The target was an HTH cro/C1-type domain-containing protein from Bacillota.

Target sequence (residues given without a prefix): MLNFNIEKLLKKKKKSKYWLCQNMNITNRNLNRIINGETTSISFKYLEELCKYLDCNLTELISIDNDNKNIS

Starting antibody Fv (heavy chain H:, light chain L:, each numbered sequentially): VH: QVQLQESGPGLVKPSETLSLTCTVSGGSSSISAYLWGWIRQPPGKGLEWIGSILGRILQLYNPSLKSRVTISVDTSKNQFSLKMNSMTAADTAVYYCARAELYSGSTSTKRSAVYFDYWGQGTLVTVSS VL: QSALTQPPSVSGAPGQRVAISCTGSSANNLGTTYVHWYQQLPRTAPKLLIYGNDKRFSGVPDRFSGSQSGTSASLVITGLQPEDEADYFCQSSETSNYAQVFGTGTKVTVL

Computed backbone of the complex, before any changes:
Amino acid sequence: MLNFNIEKLLKKKKKSKYWLCQNMNITNRNLNRIINGETTSISFKYLEELCKYLDCNLTELISIDNDNKNIS
Amino acid sequence: QVQLQESGPGLVKPSETLSLTCTVSGGSSSISAYLWGWIRQPPGKGLEWIGSILGRILQLYNPSLKSRVTISVDTSKNQFSLKMNSMTAADTAVYYCARAELYSGSTSTKRSAVYFDYWGQGTLVTVSS
Amino acid sequence: QSALTQPPSVSGAPGQRVAISCTGSSANNLGTTYVHWYQQLPRTAPKLLIYGNDKRFSGVPDRFSGSQSGTSASLVITGLQPEDEADYFCQSSETSNYAQVFGTGTKVTVL
């Protein structure tokens, strides 16, 4: 399952989900769907904006469940 | 370190479909956590981006190739694949898979730009009868 | 037309400085995004040299540097060495559609 570290990164920046929604012009519902892994697709524009507002690259934004632990 | 390896046929007949697979291993090698791309290079010529994929949630394709290209991922095998329909002699090239990352800058209003930090060794695909 | 324009070749003696330009079109104005650079040694895959206009990738010697100004970008090699003989490609992302666009390529010859 692909997971976005949005809440962890928001906590690090001391910013709210509301702040992020306002800056990205995204609804709270759509942001929560991304956070909860419920989306079937995401635009590249949203990926770009998440990285910019959360001060991260893709590898910091995206976490993985059960992938690397089975390999190590 | 992460390693990428292309596999598939070296010879394809005109009008047939090319099918290539990139196997990702080593390091931080999870297919789901990265953006992955396919790039090709006709012999003696420049590089042409074919498309990129992030898990099953984002696919981007070169507009000039979009009608005949599909990129997919198989997380259980840590692989991603390229299918290209209706091959012609103009499609003869070395095909590379690569890992991608996004550069956004720290405070810039510039648009972010994708770069390819690790590449496979490439595989030559010849289209001939 | 998507390709970024580069000179087809440049040359220099060992120890000299060479520069490679990369020029976008009005549709691919490099001043509105970032430029990356790749080295391709003969019969090998490209490898990343410079990303984000001027950041050197891990393991790249400091004699390689990049810059971006106006609508164009430049890669500079100082202290040119025989092993630098290769093809060099710039690359950026189109601002309107996120398509990846490579330059036409420059062959560096060490005399």
């Amino acid at each position: 399952m692909l997971n976005f570290n949005i809440e962890k990164l928001l906590k690090k920046k001391k910013k709210s989900k509301y702040w992020l929604c306002q800056n990205m012009n995204i609804t709270n519902r759509n942001l929560n769907r991304i956070i909860n892994g419920e989306t079937t697709s995401i635009s590249f524009k949203y990926l770009e904006e998440l990285c910019k507002y959360l001060d991260c690259n893709l590898t910091e934004l995206i976490s993985i469940d059960n992938d690397n632990k089975n390999i190590s | 370190q992460v390693q990428l390896q292309e596999s598939g046929p070296g010879l394809v007949k005109p009008s047939e479909t090319l099918s290539l697979t990139c196997t990702v291993s080593g390091g931080s090698s999870s297919i789901s956590a990265y953006l992955w791309g396919w790039i090709r290079q006709p012999p003696g010529k420049g590089l042409e981006w074919i498309g990129s994929i992030l898990g099953r949630i984002l696919q981007l394709y070169n507009p000039s190739l979009k009608s005949r290209v599909t990129i997919s991922v198989d997380t259980s095998k840590n692989q991603f694949s390229l299918k290209m329909n209706s091959m012609t002699a103009a499609d003869t090239a070395v095909y590379y898979c690569a890992r991608a990352e996004l550069y956004s800058g720290s405070t810039s209003t510039k648009r972010s730009a994708v770069y390819f930090d690790y590449w496979g060794q490439g595989t030559l695909v010849t289209v001939s009868s | 037309q998507s390709a970024l324009t580069q000179p087809p070749s440049v040359s220099g003696a060992p120890g000299q400085r060479v520069a490679i330009s990369c020029t976008g079109s009005s549709a691919n104005n490099l001043g509105t995004t970032y430029v990356h650079w790749y080295q391709q040694l003969p019969r090998t895959a490209p490898k990343l040299l410079i990303y984000g206009n001027d950041k050197r990738f891990s393991g790249v010697p400091d004699r390689f540097s990049g810059s971006q100004s106006g609508t164009s970008a430049s890669l500079v090699i100082t202290g040119l060495q025989p092993e630098d003989e290769a093809d060099y490609f710039c690359q950026s992302s189109e601002t309107s559609n996120y398509a990846q666009v490579f330059g036409t390529g420059t062959k560096v010859t060490v005399l």

All structures here were predicted, and every binding outcome came from scoring those modelled interfaces rather than from measurement.

## Variant 1

H:A33V + H:S104T left predicted binding about unchanged, so the starting design remained the parent, the best design so far. In CDR-H1, valine lay against Ile64 as alanine had. In CDR-H3, threonine kept serine's contact with Lys52 and also reached Cys51.

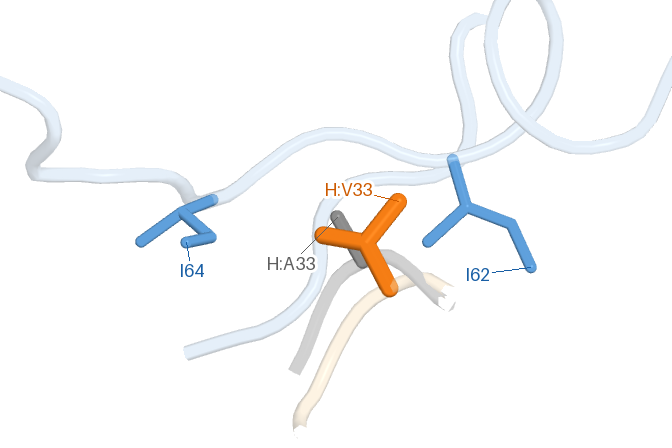
H:A33V near Ile62 and Ile64, with the old side chain gray, the new one orange and target residues blue. Dashes in these pictures mark polar contacts in a single prediction; the discussion ignores those that don't recur across predictions.

## Variant 2

H:A33V + H:G105R + L:S93W came out ahead in the prediction and became the parent. H:Val33 now touched Thr59 as well as Ile64. L:Trp93 in CDR-L3 met Phe44, which serine had not reached, while H:Arg105 only grazed Lys52 and Asp55. CDR-H3 gained hydrogen bonds to Cys51 and Asp55, though some to Glu48 were lost elsewhere. Aromatic packing on Phe44 was a plausible contributor, but no change was tested alone.

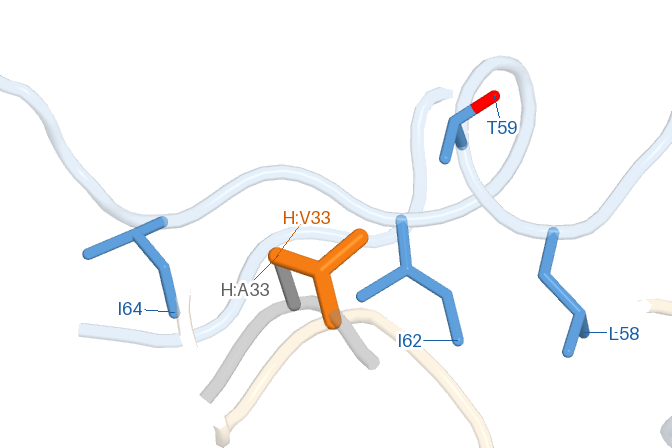
H:A33V with Leu58, Thr59, Ile62 and Ile64.

## Variant 3

With H:S30V + H:L35M + H:T109D, predicted binding was reduced. Methionine in CDR-H1 kept leucine's contact with Leu58 and added Phe44, while H:30 and H:109 stayed at the fringes of Ile64 and Lys52. H:Glu101 lost its hydrogen bond to Asn57, but the contacts offered no clear explanation.

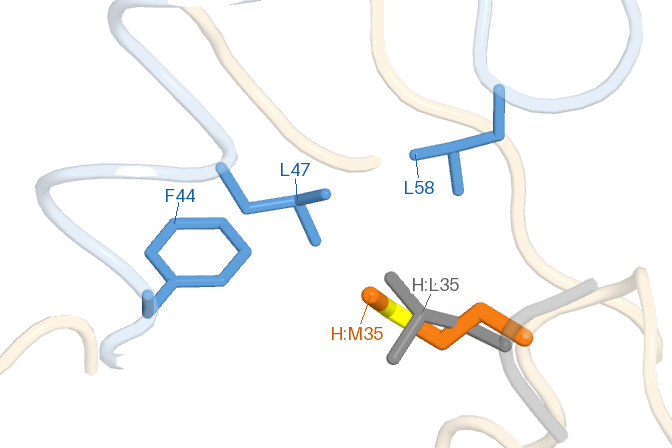
H:L35M with Phe44, Leu47 and Leu58.

## Variant 4

H:S104L + H:S106E + H:S108Q fell far behind in the prediction. These CDR-H3 serines had formed hydrogen bonds with Cys51, Lys52 and Asp55. Leucine, which has no hydroxyl, merely rested on Glu48 and Cys51, and the other two positions lost steady contact. H:Glu101 also lost its bonds to Asn57 and Leu58. Larger side chains probably displaced the loop, and glutamate may have been repelled by Asp55.

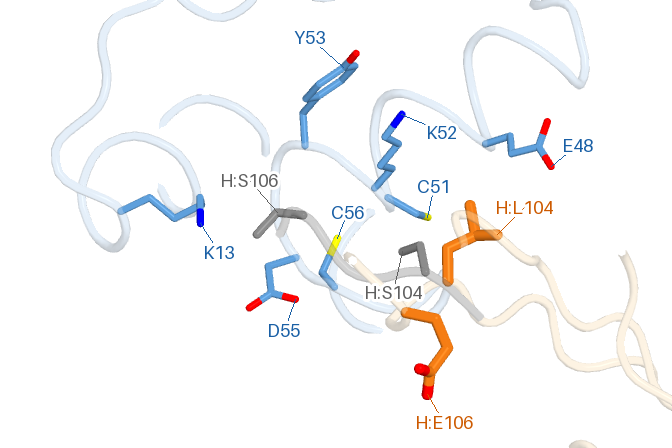
H:S104L + H:S106E with Glu48, Cys51, Lys52 and Asp55.

## Variant 5

H:I57T + H:L60I + H:E101T was inferior by the score. In CDR-H2, threonine preserved the backbone hydrogen bond to Ile42 but gave up isoleucine's packing on Phe4, Ser41 and Ile42. H:Ile60 stayed on Phe44. In CDR-H3, H:Thr101 lost glutamate's bonds to Asn57 and the Leu58 backbone. Either threonine may have been too short for its site.

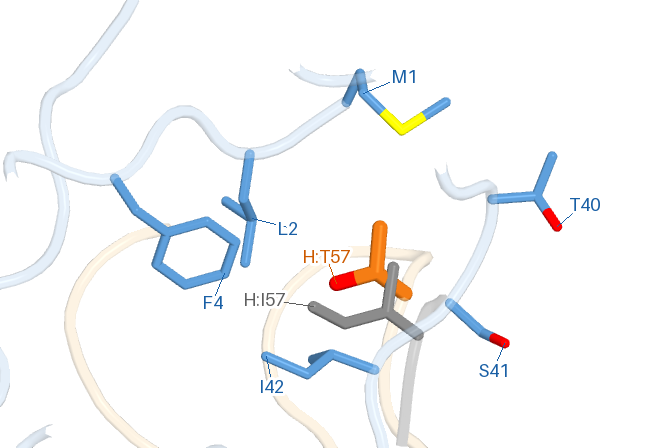
H:I57T with Leu2, Phe4, Thr40, Ser41 and Ile42.

## Variant 6

H:L60K + H:S104T + H:S112F sharply reduced predicted binding. Lysine still touched Phe44, but brought a charge to a hydrophobic surface. H:Thr104 lost serine's bond to Cys51, and H:Phe112 kept only part of the hydrogen bonding to Glu48. H:Leu35 and H:Glu101 both left Leu58, suggesting that the charge or the bulky ring had shifted the interface.

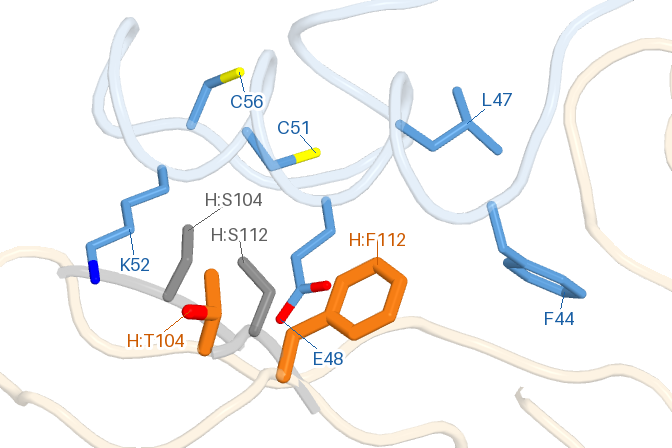
H:S112F + H:S104T with Phe44, Glu48, Cys51 and Lys52.

## Variant 7

The prediction put H:E101G + H:T109S + L:F57P behind the parent. Glycine lost all of glutamate's contacts with Asn57 and Leu58. H:109 remained marginal at Lys52, and L:57 in CDR-L2 had no steady contact before or after. As in variant 5, removing the glutamate was a likely cost, although proline could have acted indirectly.

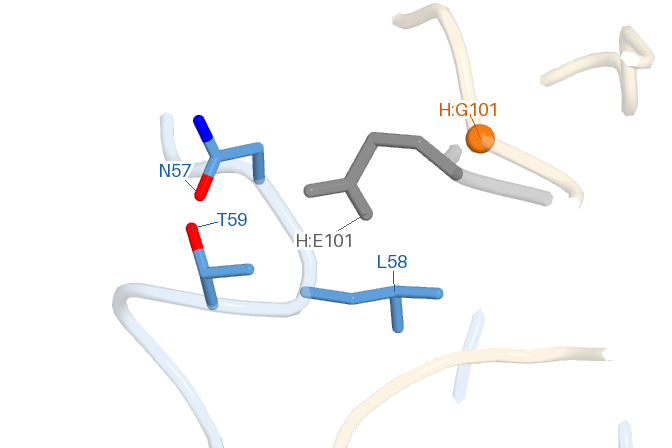
H:E101G with Asn57, Leu58 and Thr59.

## Variant 8

H:L58P + H:L60I was far inferior by the score. Both CDR-H2 leucines had lain against Phe44, and the variant could not be placed reliably on the target. Since H:Ile60 had held its contact in variant 5, proline was the likelier cause, perhaps distorting the backbone beside the bond from H:Ile57 to Ile42.

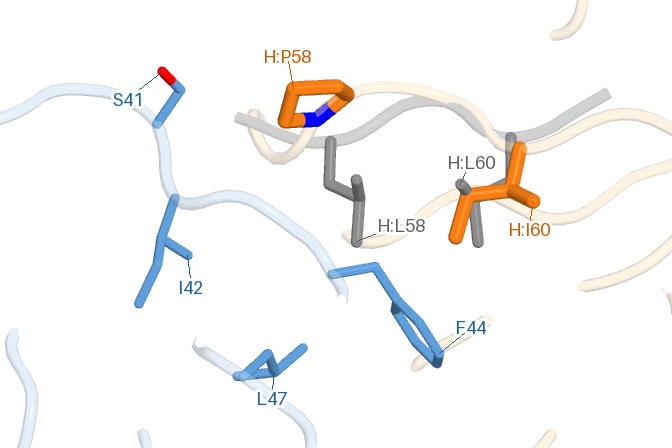
H:L58P + H:L60I with Ser41, Ile42, Phe44 and Leu47.

## Variant 9

H:S104T + H:S112G improved predicted binding, and both changes were carried forward. Threonine traded serine's hydrogen bond for packing on Cys51 and still touched Lys52. Glycine retained the backbone bond to Glu48 while shedding serine's other contacts there. The contacts did not explain the gain, though glycine may have let CDR-H3 settle more easily against this helix.

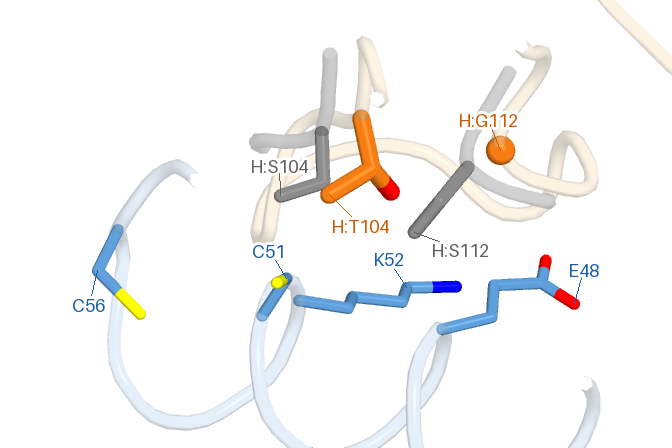
H:S104T + H:S112G with Glu48, Cys51 and Lys52.

## Variant 10

H:V114T + L:T95N came out behind the new parent in the prediction. Threonine in CDR-H3 touched Phe44 as valine had, with a hydroxyl in place of a methyl. L:95 made no steady contact in either form. Packing on Thr59, Ser41 and Asn57 thinned elsewhere, so the effect may have been indirect.

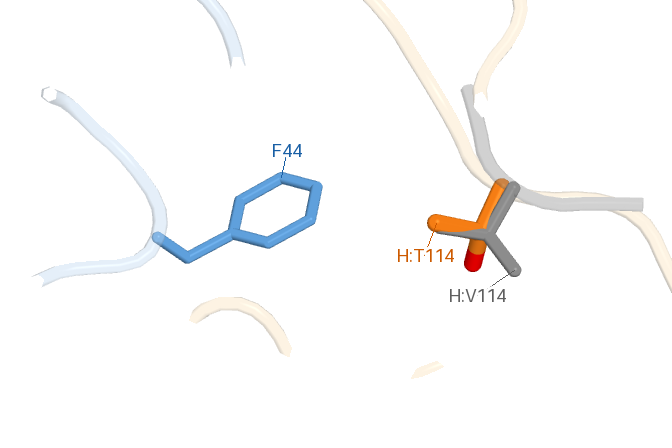
H:V114T beside Phe44.

## Variant 11

Predicted binding dropped with H:L60Y + H:L102I + H:T104V. Tyrosine stayed on Phe44, and valine matched threonine's contacts with Cys51 and Lys52. In CDR-H3, H:Ile102 kept Leu58 but exchanged Glu48 and Cys51 for Phe44, while H:Leu35 left Leu58. Isoleucine's earlier branching may have fitted this site less well than leucine's shape.

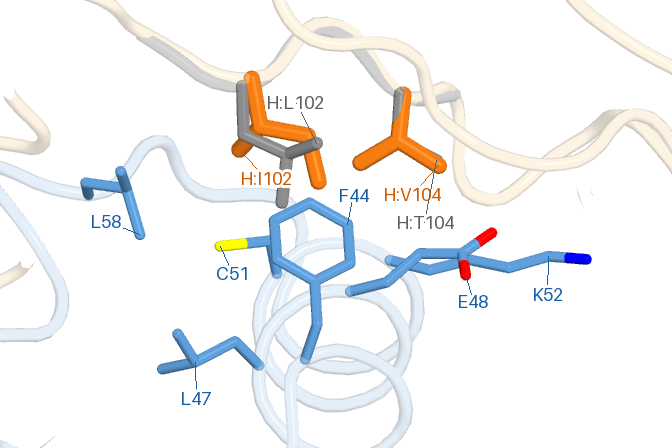
H:L102I + H:T104V with Phe44, Glu48, Cys51, Lys52 and Leu58.

## Variant 12

H:L35F + H:A100G finished about level in the prediction and was not kept. Phenylalanine extended leucine's contact with Leu58 to Phe44 and Leu47, while H:100 in CDR-H3 still only brushed Leu58. The hydrophobic patch seemed to accommodate a ring, but contacts with Thr40 and Asn57 were lost elsewhere.

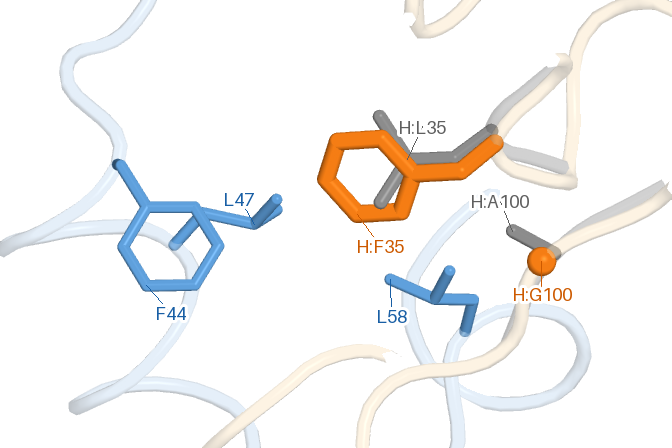
H:L35F + H:A100G with Phe44, Leu47 and Leu58.

## Variant 13

For H:V33Q + H:K110W, predicted binding was greatly reduced. Glutamine kept Ile64 and bonded to the Ile62 backbone, but both it and H:Tyr34 lost Thr59. Tryptophan in CDR-H3 made a backbone bond to Lys52, which lysine had only skimmed. The new bonds apparently could not offset poorer packing or the added bulk.

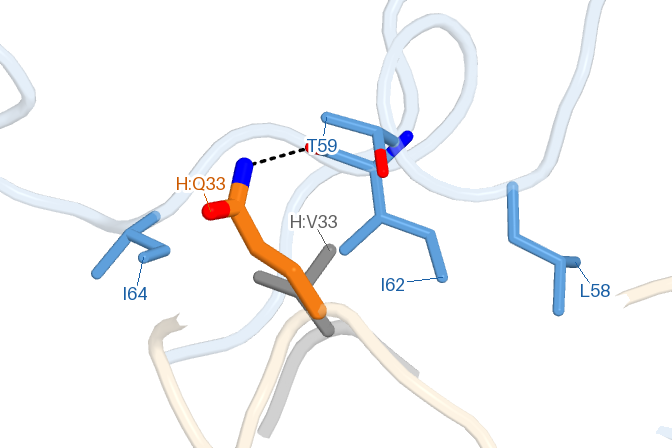
H:V33Q with Leu58, Thr59, Ile62 and Ile64.

## Variant 14

H:L54I + H:K110Q + H:G112Y trailed the parent by a wide margin in the prediction. No reliable bound arrangement emerged. In the parent, H:Leu54 of CDR-H2 had packed against Leu47 and Ile62, H:Lys110 had grazed Lys52, and H:Gly112 had bonded to Glu48. A ring at H:112 may have crowded the helix, as suspected in variant 6, but the other changes could also have mattered.

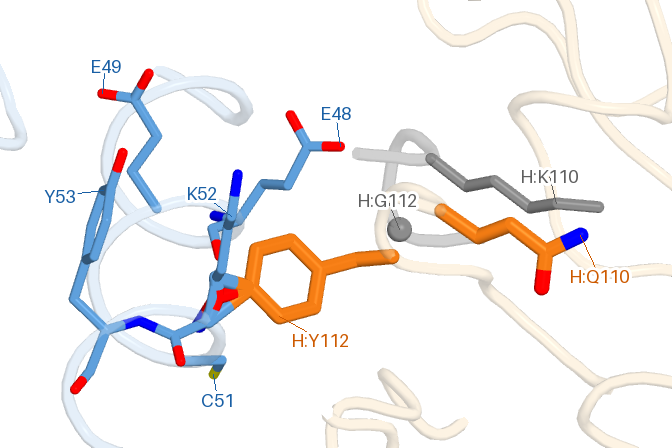
H:G112Y + H:K110Q with Glu48, Glu49, Cys51, Lys52 and Tyr53.

## Variant 15

By the score, H:L60G + H:L102Y was far inferior. Glycine gave up leucine's hold on Phe44. Tyrosine added Phe44 to the existing contacts with Glu48, Cys51 and Leu58, but H:Leu35 left Leu58 and H:Thr104 left Lys52. The ring may have pushed its neighbours aside, compounding the lost packing at H:60.

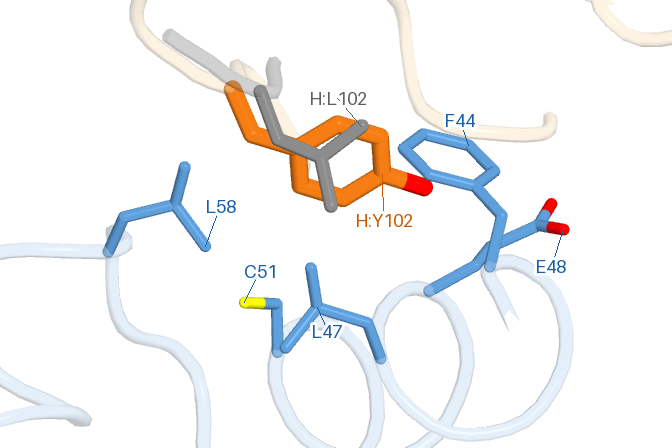
H:L102Y with Phe44, Leu47, Glu48, Cys51 and Leu58.

## Variant 16

H:V114T + L:N28I + L:S96K made no appreciable difference to predicted binding, and the parent was retained. Threonine again stayed on Phe44, and neither light-chain position, in CDR-L1 and CDR-L3, made steady contact before or after. This suggested that H:Thr114 could be tolerated and might not alone explain variant 10.

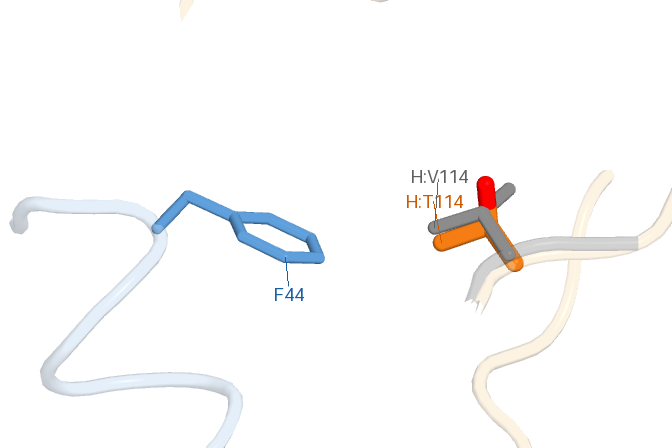
H:V114T next to Phe44.

## Final design

Variant 9 was the best overall, carrying H:A33V + H:S104T + H:G105R + H:S112G + L:S93W. It came out far ahead of the start in the prediction, and its interface was modelled with moderate confidence.

Final sequence: VH: QVQLQESGPGLVKPSETLSLTCTVSGGSSSISVYLWGWIRQPPGKGLEWIGSILGRILQLYNPSLKSRVTISVDTSKNQFSLKMNSMTAADTAVYYCARAELYTRSTSTKRGAVYFDYWGQGTLVTVSS VL: QSALTQPPSVSGAPGQRVAISCTGSSANNLGTTYVHWYQQLPRTAPKLLIYGNDKRFSGVPDRFSGSQSGTSASLVITGLQPEDEADYFCQSWETSNYAQVFGTGTKVTVL

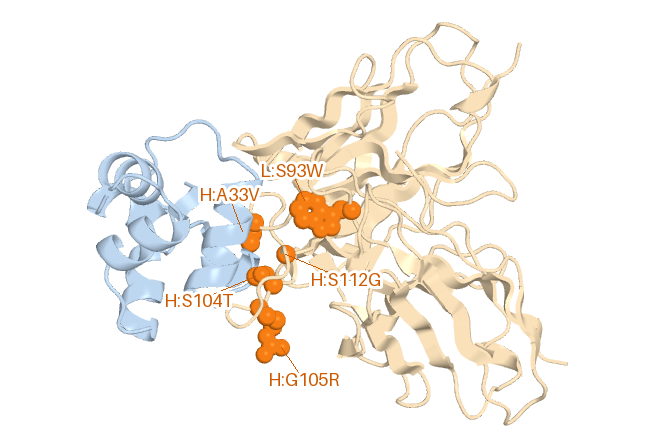
The final complex, with the target pale blue, the binder pale orange and side chains differing from the start as orange spheres.

## What the target wanted

The predictions favored hydrophobic cover for Phe44, supplied by H:Leu58, H:Leu60, H:Val114, L:Trp93 and L:Tyr98. Aliphatic side chains suited the other nonpolar sites: H:Leu35 and H:Leu102 on Leu58, H:Leu54 on Leu47 and Ile62, H:Val33 on Thr59 and Ile64, and H:Ile57 on Leu2, Phe4 and Ile42.

On the polar side, they favored H:Glu101 bonding to the Leu58 backbone and small residues at H:104, H:106, H:108 and H:112, along Glu48, Cys51, Lys52 and Asp55. H:Arg111 supplied a salt bridge to Glu48.

Changes to avoid, all inferred from combined variants, were bulk at those small positions, proline at H:58, lysine or glycine at H:60, glutamine at H:33, shorter side chains at H:57 or H:101, and reshaping H:Leu102. Extra contacts alone did not reliably improve predicted binding.